# Fitting a minibinder to a HAD family phosphatase

The surface this binder covers is made of short helical stretches and the loops beside them, where nonpolar side chains lie among charged ones, mostly acidic. It belongs to a HAD family phosphatase from a Verrucomicrobiales bacterium. Every structure and binding outcome described here is a computational prediction, not a measurement.

Target sequence: MIRVVAFDIGKVLLDFDYGILTRRMAPRTRLNEAALNQLLNQSPLLAEYESGRLDNEAFFAVVQEETDFAGELPEFASLFEDIFTPIDKTIALHARIEAAGIATWTFSNTNAMAVAHISRTYDFWPRFTGHLLSHEAGALKPAPEIYQALEDATGQEGAEIAYLDDRPENIAAARQRHWHAIQFDTPEQAQSDLIPLLSL

Starting binder, 73 residues: REKLSKADKEFKIRLFIIFLRQYMRRHGLDFDHFHHFFFHHPDSDDTFSYYRNFLFRHFSSEEIAELFRRFRI

Computed backbone of the complex, before any changes:
């Protein structure tokens, strides 16, 4: 019996586009959009930030040193965080599950700037039972430690957990723990796969 | 096979140098005594130990000293 439904944030509840960030950053830096994307999205920098090893000031210090970004942390943060678009149908699916009295958790590789923005911007955030976030847990999906942290925080394990994530490696790791992991493609597909497990 | 390319490994060293400068500043640590602090800091699960252990896995003490000179520590 499913006791908890865990949701990835990115590409499940919120779409996002780092192109928005790099396009807006490029005029303030010595780098073009491709080089910014390499630094911010394709190097170890983001992983170090999202694991919690770098706080906001340390992350920004790296960005500023590497790019000569013209501005301070608040200006950078406003650009960095404003890249999301809600996926309304998944947000509605979450609301339906929450209304049924089933515990819901975010389970996400994310960072403090994004979470501060998301939590003040989107009404779905406080409707979750809890949040298991990589920068607070000190580990990233698909590392076993963060899955164990979710099990510990919820008091649930194995077949008691249903999980939506778009990344196949994150799903594979969840299946090794015997979670009901559903690889997200569309909100309709995810609902079709998930709702029968919940007897809704 | 390791998940880090040579370029990614070099970049991770630069991240550590930036973190280390901030760490020393926040904790009031003397740059003149940094070498002693780095090699004698107690091992733990904190971020400083994580990066120090990364360096020890990939470099000798002599190589680490040269990195610190290169990055002006």
């Amino acid at each position: 019996m499913i006791r908890v439904v865990a949701f990835d944030i990115g590409k499940v509840l919120l779409d996002f586009d780092y192109g928005i960030l790099t396009r807006r950053m490029a005029p303030r830096t010595r780098l073009n959009e491709a080089a910014l994307n390499q630094l911010l999205n394709q190097s170890p920098l983001l992983a170090e930030y999202e694991s919690g090893r770098l706080d906001n000031e340390a992350f920004f210090a790296v960005v500023q040193e590497e790019t000569d970004f013209a501005g301070e942390l608040p200006e950078f943060a406003s650009l960095f965080e404003d890249i999301f678009t809600p996926i309304d149908k998944t947000i509605a699916l979450h609301a339906r599950i929450e209304a049924a009295g089933i515990a819901t958790w975010t389970f996400s590789n994310t960072n403090a700037m994004a979470v501060a923005h998301i939590s003040r911007t989107y009404d779905f955030w406080p409707r979750f039972t809890g949040h298991l976030l990589s920068h607070e847990a000190g580990a990233l999906k698909p590392a076993p430690e963060i899955y164990q942290a979710l099990e510990d925080a919820t008091g649930q394990e194995g077949a008691e957990i249903a999980y939506l994530d778009d990344r196949p490696e994150n799903i594979a790791a969840a299946r090794q723990r015997h979670w009901h992991a559903i690889q997200f493609d569309t909100p309709e597909q995810a609902q079709s796969d998930l709702i029968p497990l919940l007897s809704l | 096979r390791e998940k880090l390319s040579k370029a990614d490994k070099e970049f991770k060293i630069r991240l550590f140098i930036i973190f280390l400068r901030q760490y020393m500043r926040r904790h009031g640590l003397d740059f003149d005594h940094f070498h002693h602090f780095f090699f004698h800091h107690p091992d733990s699960d904190d971020t400083f130990s994580y990066y120090r252990n990364f360096l020890f896995r990939h470099f000798s003490s002599e190589e680490i000293a040269e990195l610190f000179r290169r990055f002006r520590i």

The binder meets the target through its helices 1 and 3. Each variant carries one mutation and is compared with the current lead, the best design so far, which at first is the starting binder. Residues labelled "target" belong to the phosphatase, and all others to the binder.

## The contact faces of helices 3 and 1

Y50, in helix 3, rests against target R53. Hypothetically, would Y50Q make the binder worse at binding the target, or better?

Prediction: Worse. The variant has no reliable modelled position on the target. Glutamine is polar but lacks tyrosine's broad ring, which may be needed to support the arginine side chain.

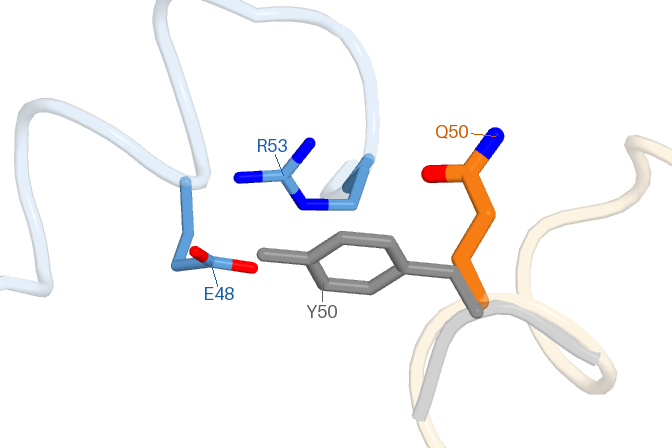
Y50Q beside target E48 and R53, with the old side chain in gray, the new one in orange and target residues in blue. Each close-up shows one of several predicted models, with close polar atoms joined by dashes; only those that persist from model to model count as bonds in the text.

I18, in helix 1, lies against target A61, V62 and E65. Is I18D a neutral change as far as binding goes?

Prediction: No, it is detrimental. No convincing complex emerges. Aspartate probably fails because it brings a charge to a nonpolar patch, and a negative one next to target E65.

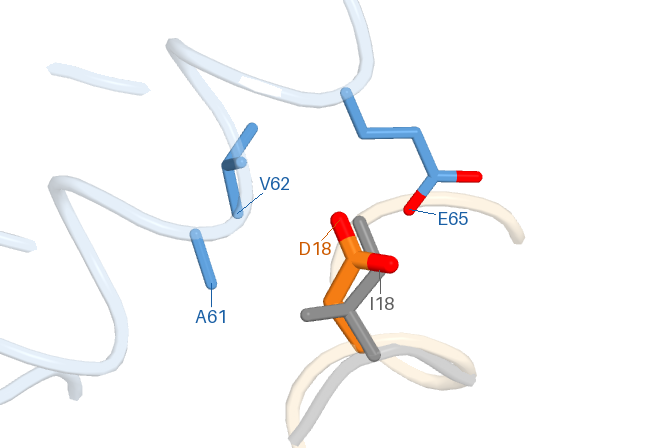
I18D near target A61, V62 and E65, with the variant laid onto the earlier design's pose.

F11, in helix 1, covers target L39, S43, P44 and L45. Does F11H help or harm binding?

Prediction: It harms it. The binder's placement becomes uncertain. Histidine keeps a ring but is much more polar, so it likely suits these leucines and the proline poorly.

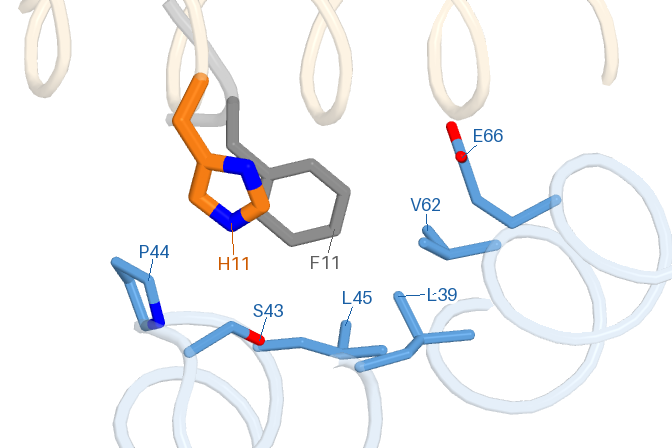
F11H with target L39, S43, P44, L45, V62 and E66.

Y50 still leans on target R53 in the current lead. Briefly, what does Y50F do to binding?

Prediction: It impairs it. Again the complex cannot be modelled with confidence. Phenylalanine lacks only the hydroxyl, so this result and Y50Q together suggest that the position needs both the ring and its polar tip.

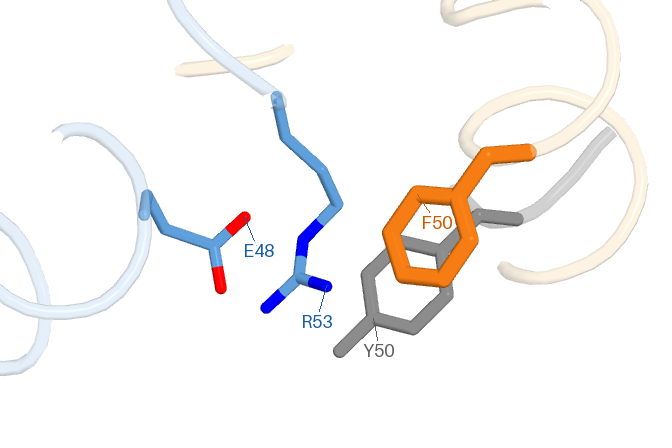
Y50F next to target E48 and R53.

R14, in helix 1, forms a salt bridge with target E66. What would you expect if R14D were tested against the target?

Prediction: Expect weaker binding, likely. No dependable binding arrangement is found. Reversing the charge presumably turns attraction to target E66 into repulsion.

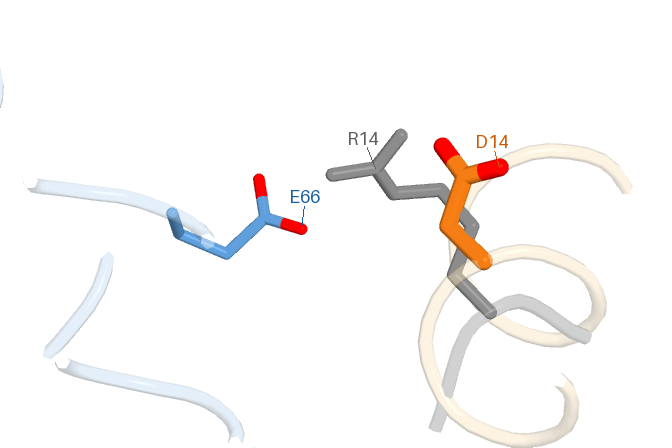
R14D opposite target E66.

## Along helix 1

L15 sits against target L45, E48 and V62. Would L15I make the binder worse or better at binding?

Prediction: Far better. I15 keeps target L45 and V62 and now contacts target L54 in place of E48, giving it a more nonpolar set of partners. The two side chains are the same size, but isoleucine branches closer to the backbone, and that shape probably fits this patch more closely. The L15I variant becomes the current lead.

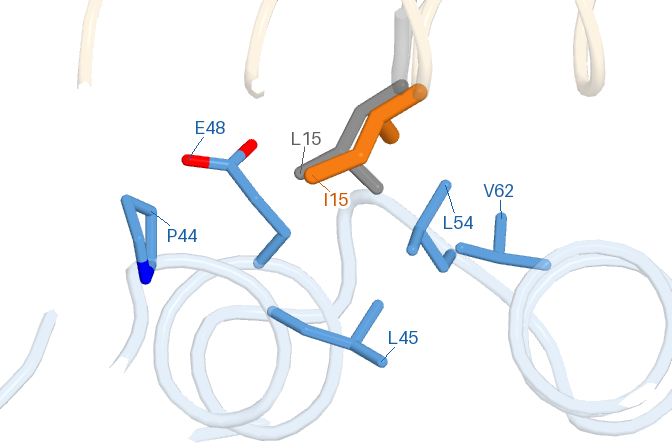
L15I among target P44, L45, E48, L54 and V62.

K12 makes a salt bridge with target E48, but also lies near the like charge of target R53. Is K12L neutral for binding?

Prediction: Yes, about neutral. L12 nestles against target P44 and E48. Nonpolar contact and relief from repulsion may offset the lost salt bridge. The current lead keeps K12.

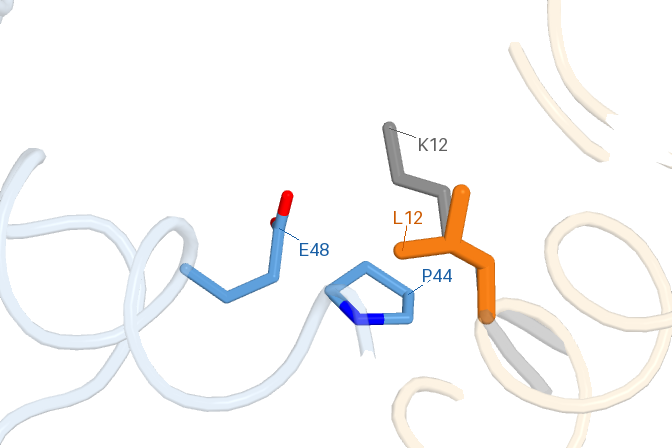
K12L alongside target P44 and E48.

F19 only grazes target L54 and A58. Does F19I help binding or harm it?

Prediction: It harms it greatly. I19 contacts target L54, and Y50 gains a hydrogen bond to target R53, but F11 loses contact with target E66 and T47 with target R53. These scattered changes suggest that the large ring helps set how the binder sits, despite its light direct contact.

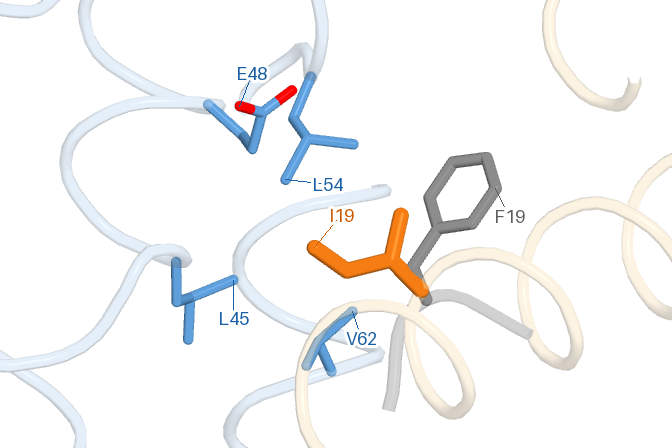
F19I with target L45, E48, L54 and V62, the old binder laid onto the new pose.

Q22 brushes target E57, A58 and A61. In short, how does Q22M affect binding?

Prediction: It has little effect. M22 settles against target E57 and A58, but closer contact from a long, flexible side chain apparently brings no net benefit. The mutation is not kept.

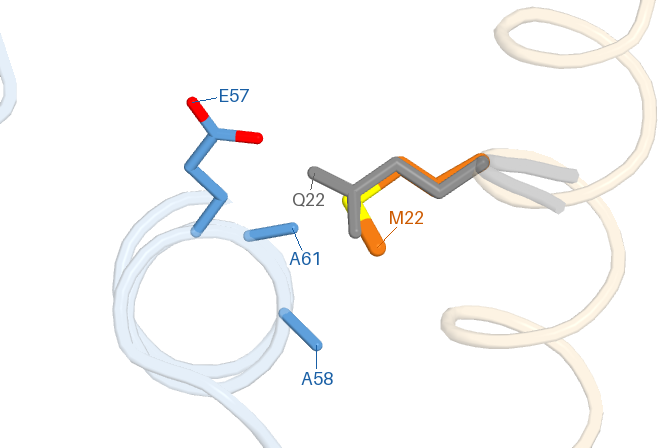
Q22M facing target E57, A58 and A61.

In the current lead, F11 touches target L39, S43, P44, L45 and E66. What would you expect from F11L?

Prediction: Expect roughly unchanged binding. L11 retains only target L39 and E66. Elsewhere, Q22 gains contact with target A58, and R21 loses its salt bridge to target E65. Set beside F11H, this suggests that nonpolar character matters more here than a ring. F11 stays in the current lead.

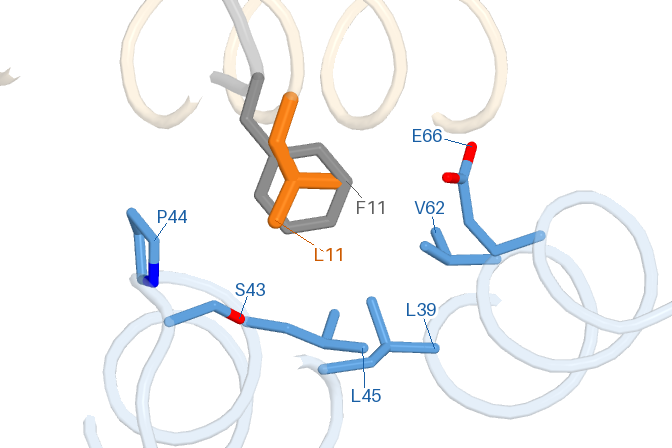
F11L with target L39, S43, P44, L45, V62 and E66.

## The margins of the interface

D46, in helix 3, has no steady contact with the target. Hypothetically, would D46K leave the binder worse or better at binding?

Prediction: Better. K46 makes no steady contact either, but R14 gains a salt bridge to target E65 and Y50 a hydrogen bond to target R53. Meanwhile, F11 loses target L45, Y51 loses target L54, and T47 gives up its hydrogen bond to the backbone of target R53. Added positive charge may suit the acidic surface, or the binder may settle slightly differently; the contacts do not decide the matter. D46K joins L15I in the current lead.

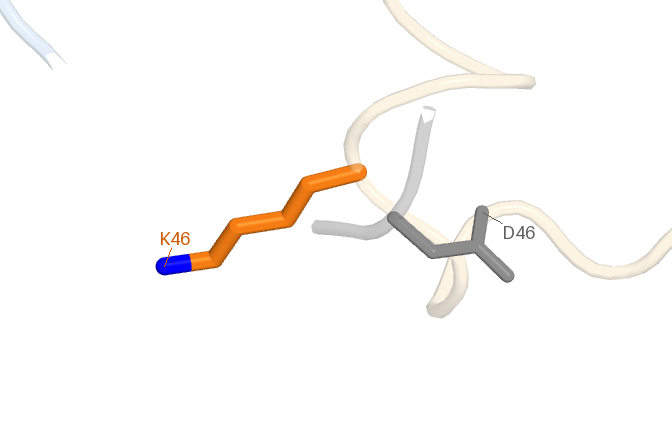
D46K, with no target residue close enough to be drawn.

F19, in helix 1, now rests on target L54. Is F19K a neutral change for binding?

Prediction: No, it is severely detrimental. The variant has no trustworthy placement on the target. Lysine puts a charge against a leucine and, like isoleucine, lacks the broad ring that this position appears to need.

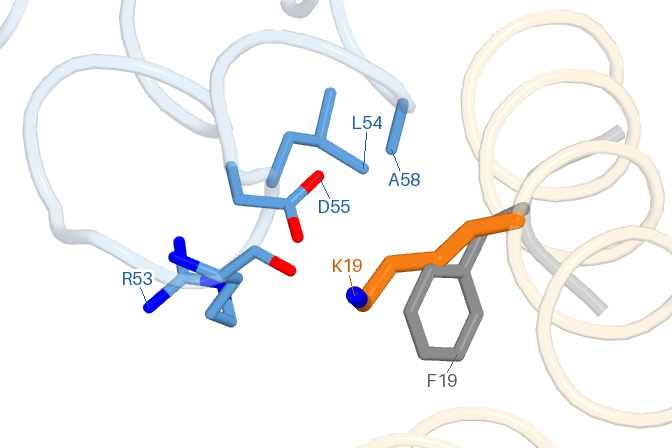
F19K near target R53, L54, D55 and A58.

H33 lies in a loop and makes no lasting contact with the target. Plainly put, does H33E help or harm binding?

Prediction: It harms it, by a wide margin. E33 also stays clear of the target, so the contacts offer no explanation. An effect on the binder's own fold or overall charge is possible.

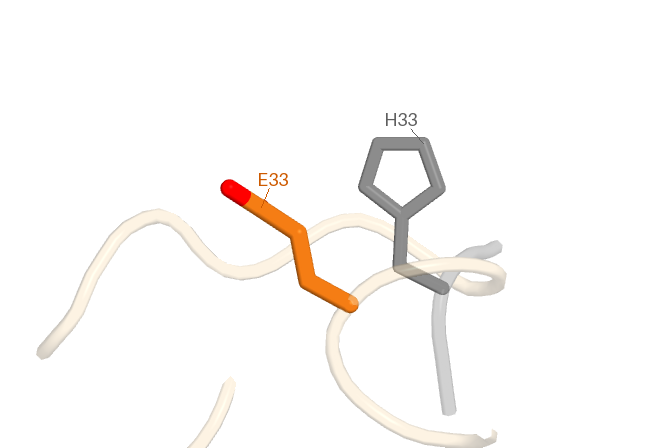
H33E, with the old binder laid onto the new pose and no target residue near enough to be drawn.

## Helix 1 opposite target E57 to E66

I18 contacts target A61, V62 and E65. Briefly, what does I18V mean for binding?

Prediction: It impairs it sharply. V18 keeps target A61 and V62 but no longer reaches target E65, and R14 loses both its salt bridge to target E65 and its packing against target E66. F11 regains target L45 and T47 its backbone hydrogen bond to target R53, evidently without making up the loss. Valine is just one carbon smaller, which suggests that the site needs isoleucine's reach as well as its nonpolar character.

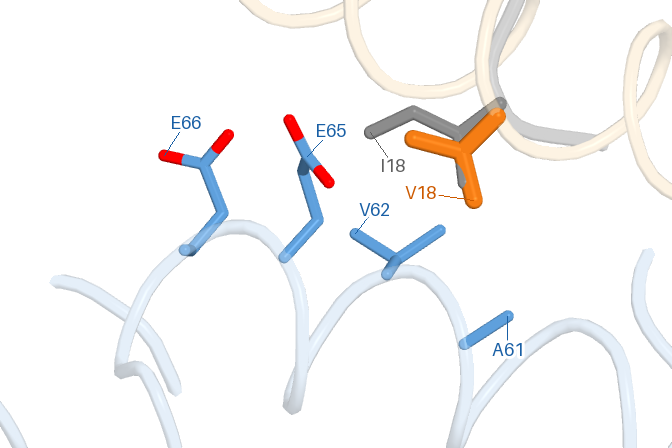
I18V against target A61, V62, E65 and E66.

Q22 lies against target E57 in the current lead. What would you expect if Q22V were tested against the target?

Prediction: Expect stronger binding, probably. V22 keeps the contact with target E57, and nearby F19 gains one with target A58. Since methionine brought no gain in the earlier lead, a compact shape may matter more than nonpolar character alone, perhaps by letting the helix sit closer. Q22V is carried forward with L15I and D46K.

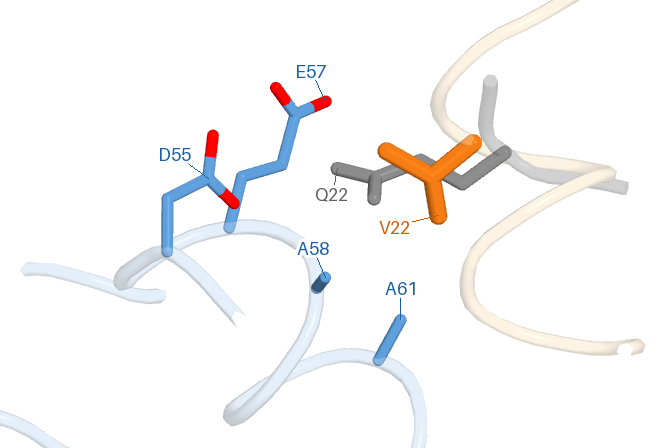
Q22V with target D55, E57, A58 and A61.

I18 remains in contact with target A61, V62 and E65. Would I18K make binding worse or better?

Prediction: Far worse. No credible complex is obtained. Lysine could in principle pair with target E65, but like aspartate and valine, it probably cannot cover the nonpolar patch as isoleucine does.

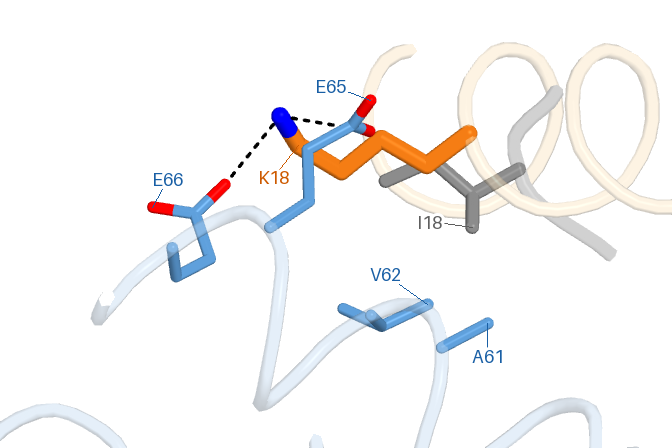
I18K beside target A61, V62, E65 and E66.

## The interface as a whole

The best design carries L15I, Q22V and D46K. It is predicted to bind far better than the starting binder, and its interface is modelled with confidence.

Final binder: REKLSKADKEFKIRIFIIFLRVYMRRHGLDFDHFHHFFFHHPDSDKTFSYYRNFLFRHFSSEEIAELFRRFRI

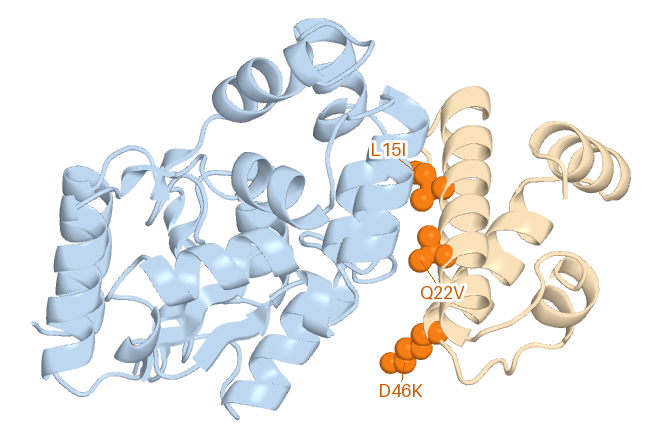
The whole final complex, with the target in pale blue, the binder in pale orange and the side chains that differ from the start as orange spheres.

The predictions favor a closely fitted nonpolar strip along helix 1. They prefer isoleucine at position 15, over target L45, L54 and V62, and at position 18, over target A61, V62 and E65. Position 19 does best with phenylalanine against target L54 and A58, and position 22 with a compact valine beside target E57. Position 11, near target L39, accepts phenylalanine or leucine.

Around that strip, the models favor positive charges facing the target's acidic residues. R14 pairs with target E65 and E66. R21, R25 and R26, which are not varied here, add salt bridges among target D55, E57 and E65. K12 pairs with target E48, although leucine serves about as well. On helix 3, tyrosine is favored at position 50, where it both packs against and hydrogen-bonds to target R53, while Y51 hydrogen-bonds to target E48. Lysine is preferred to aspartate at position 46.

The changes predicted to weaken binding, and so to avoid, are histidine at 11, a charge or a shorter side chain at 18, loss of the ring at 19, loss of the ring or hydroxyl at 50, and an acidic residue at 14 or at 33, even though the latter has no steady contact with the target.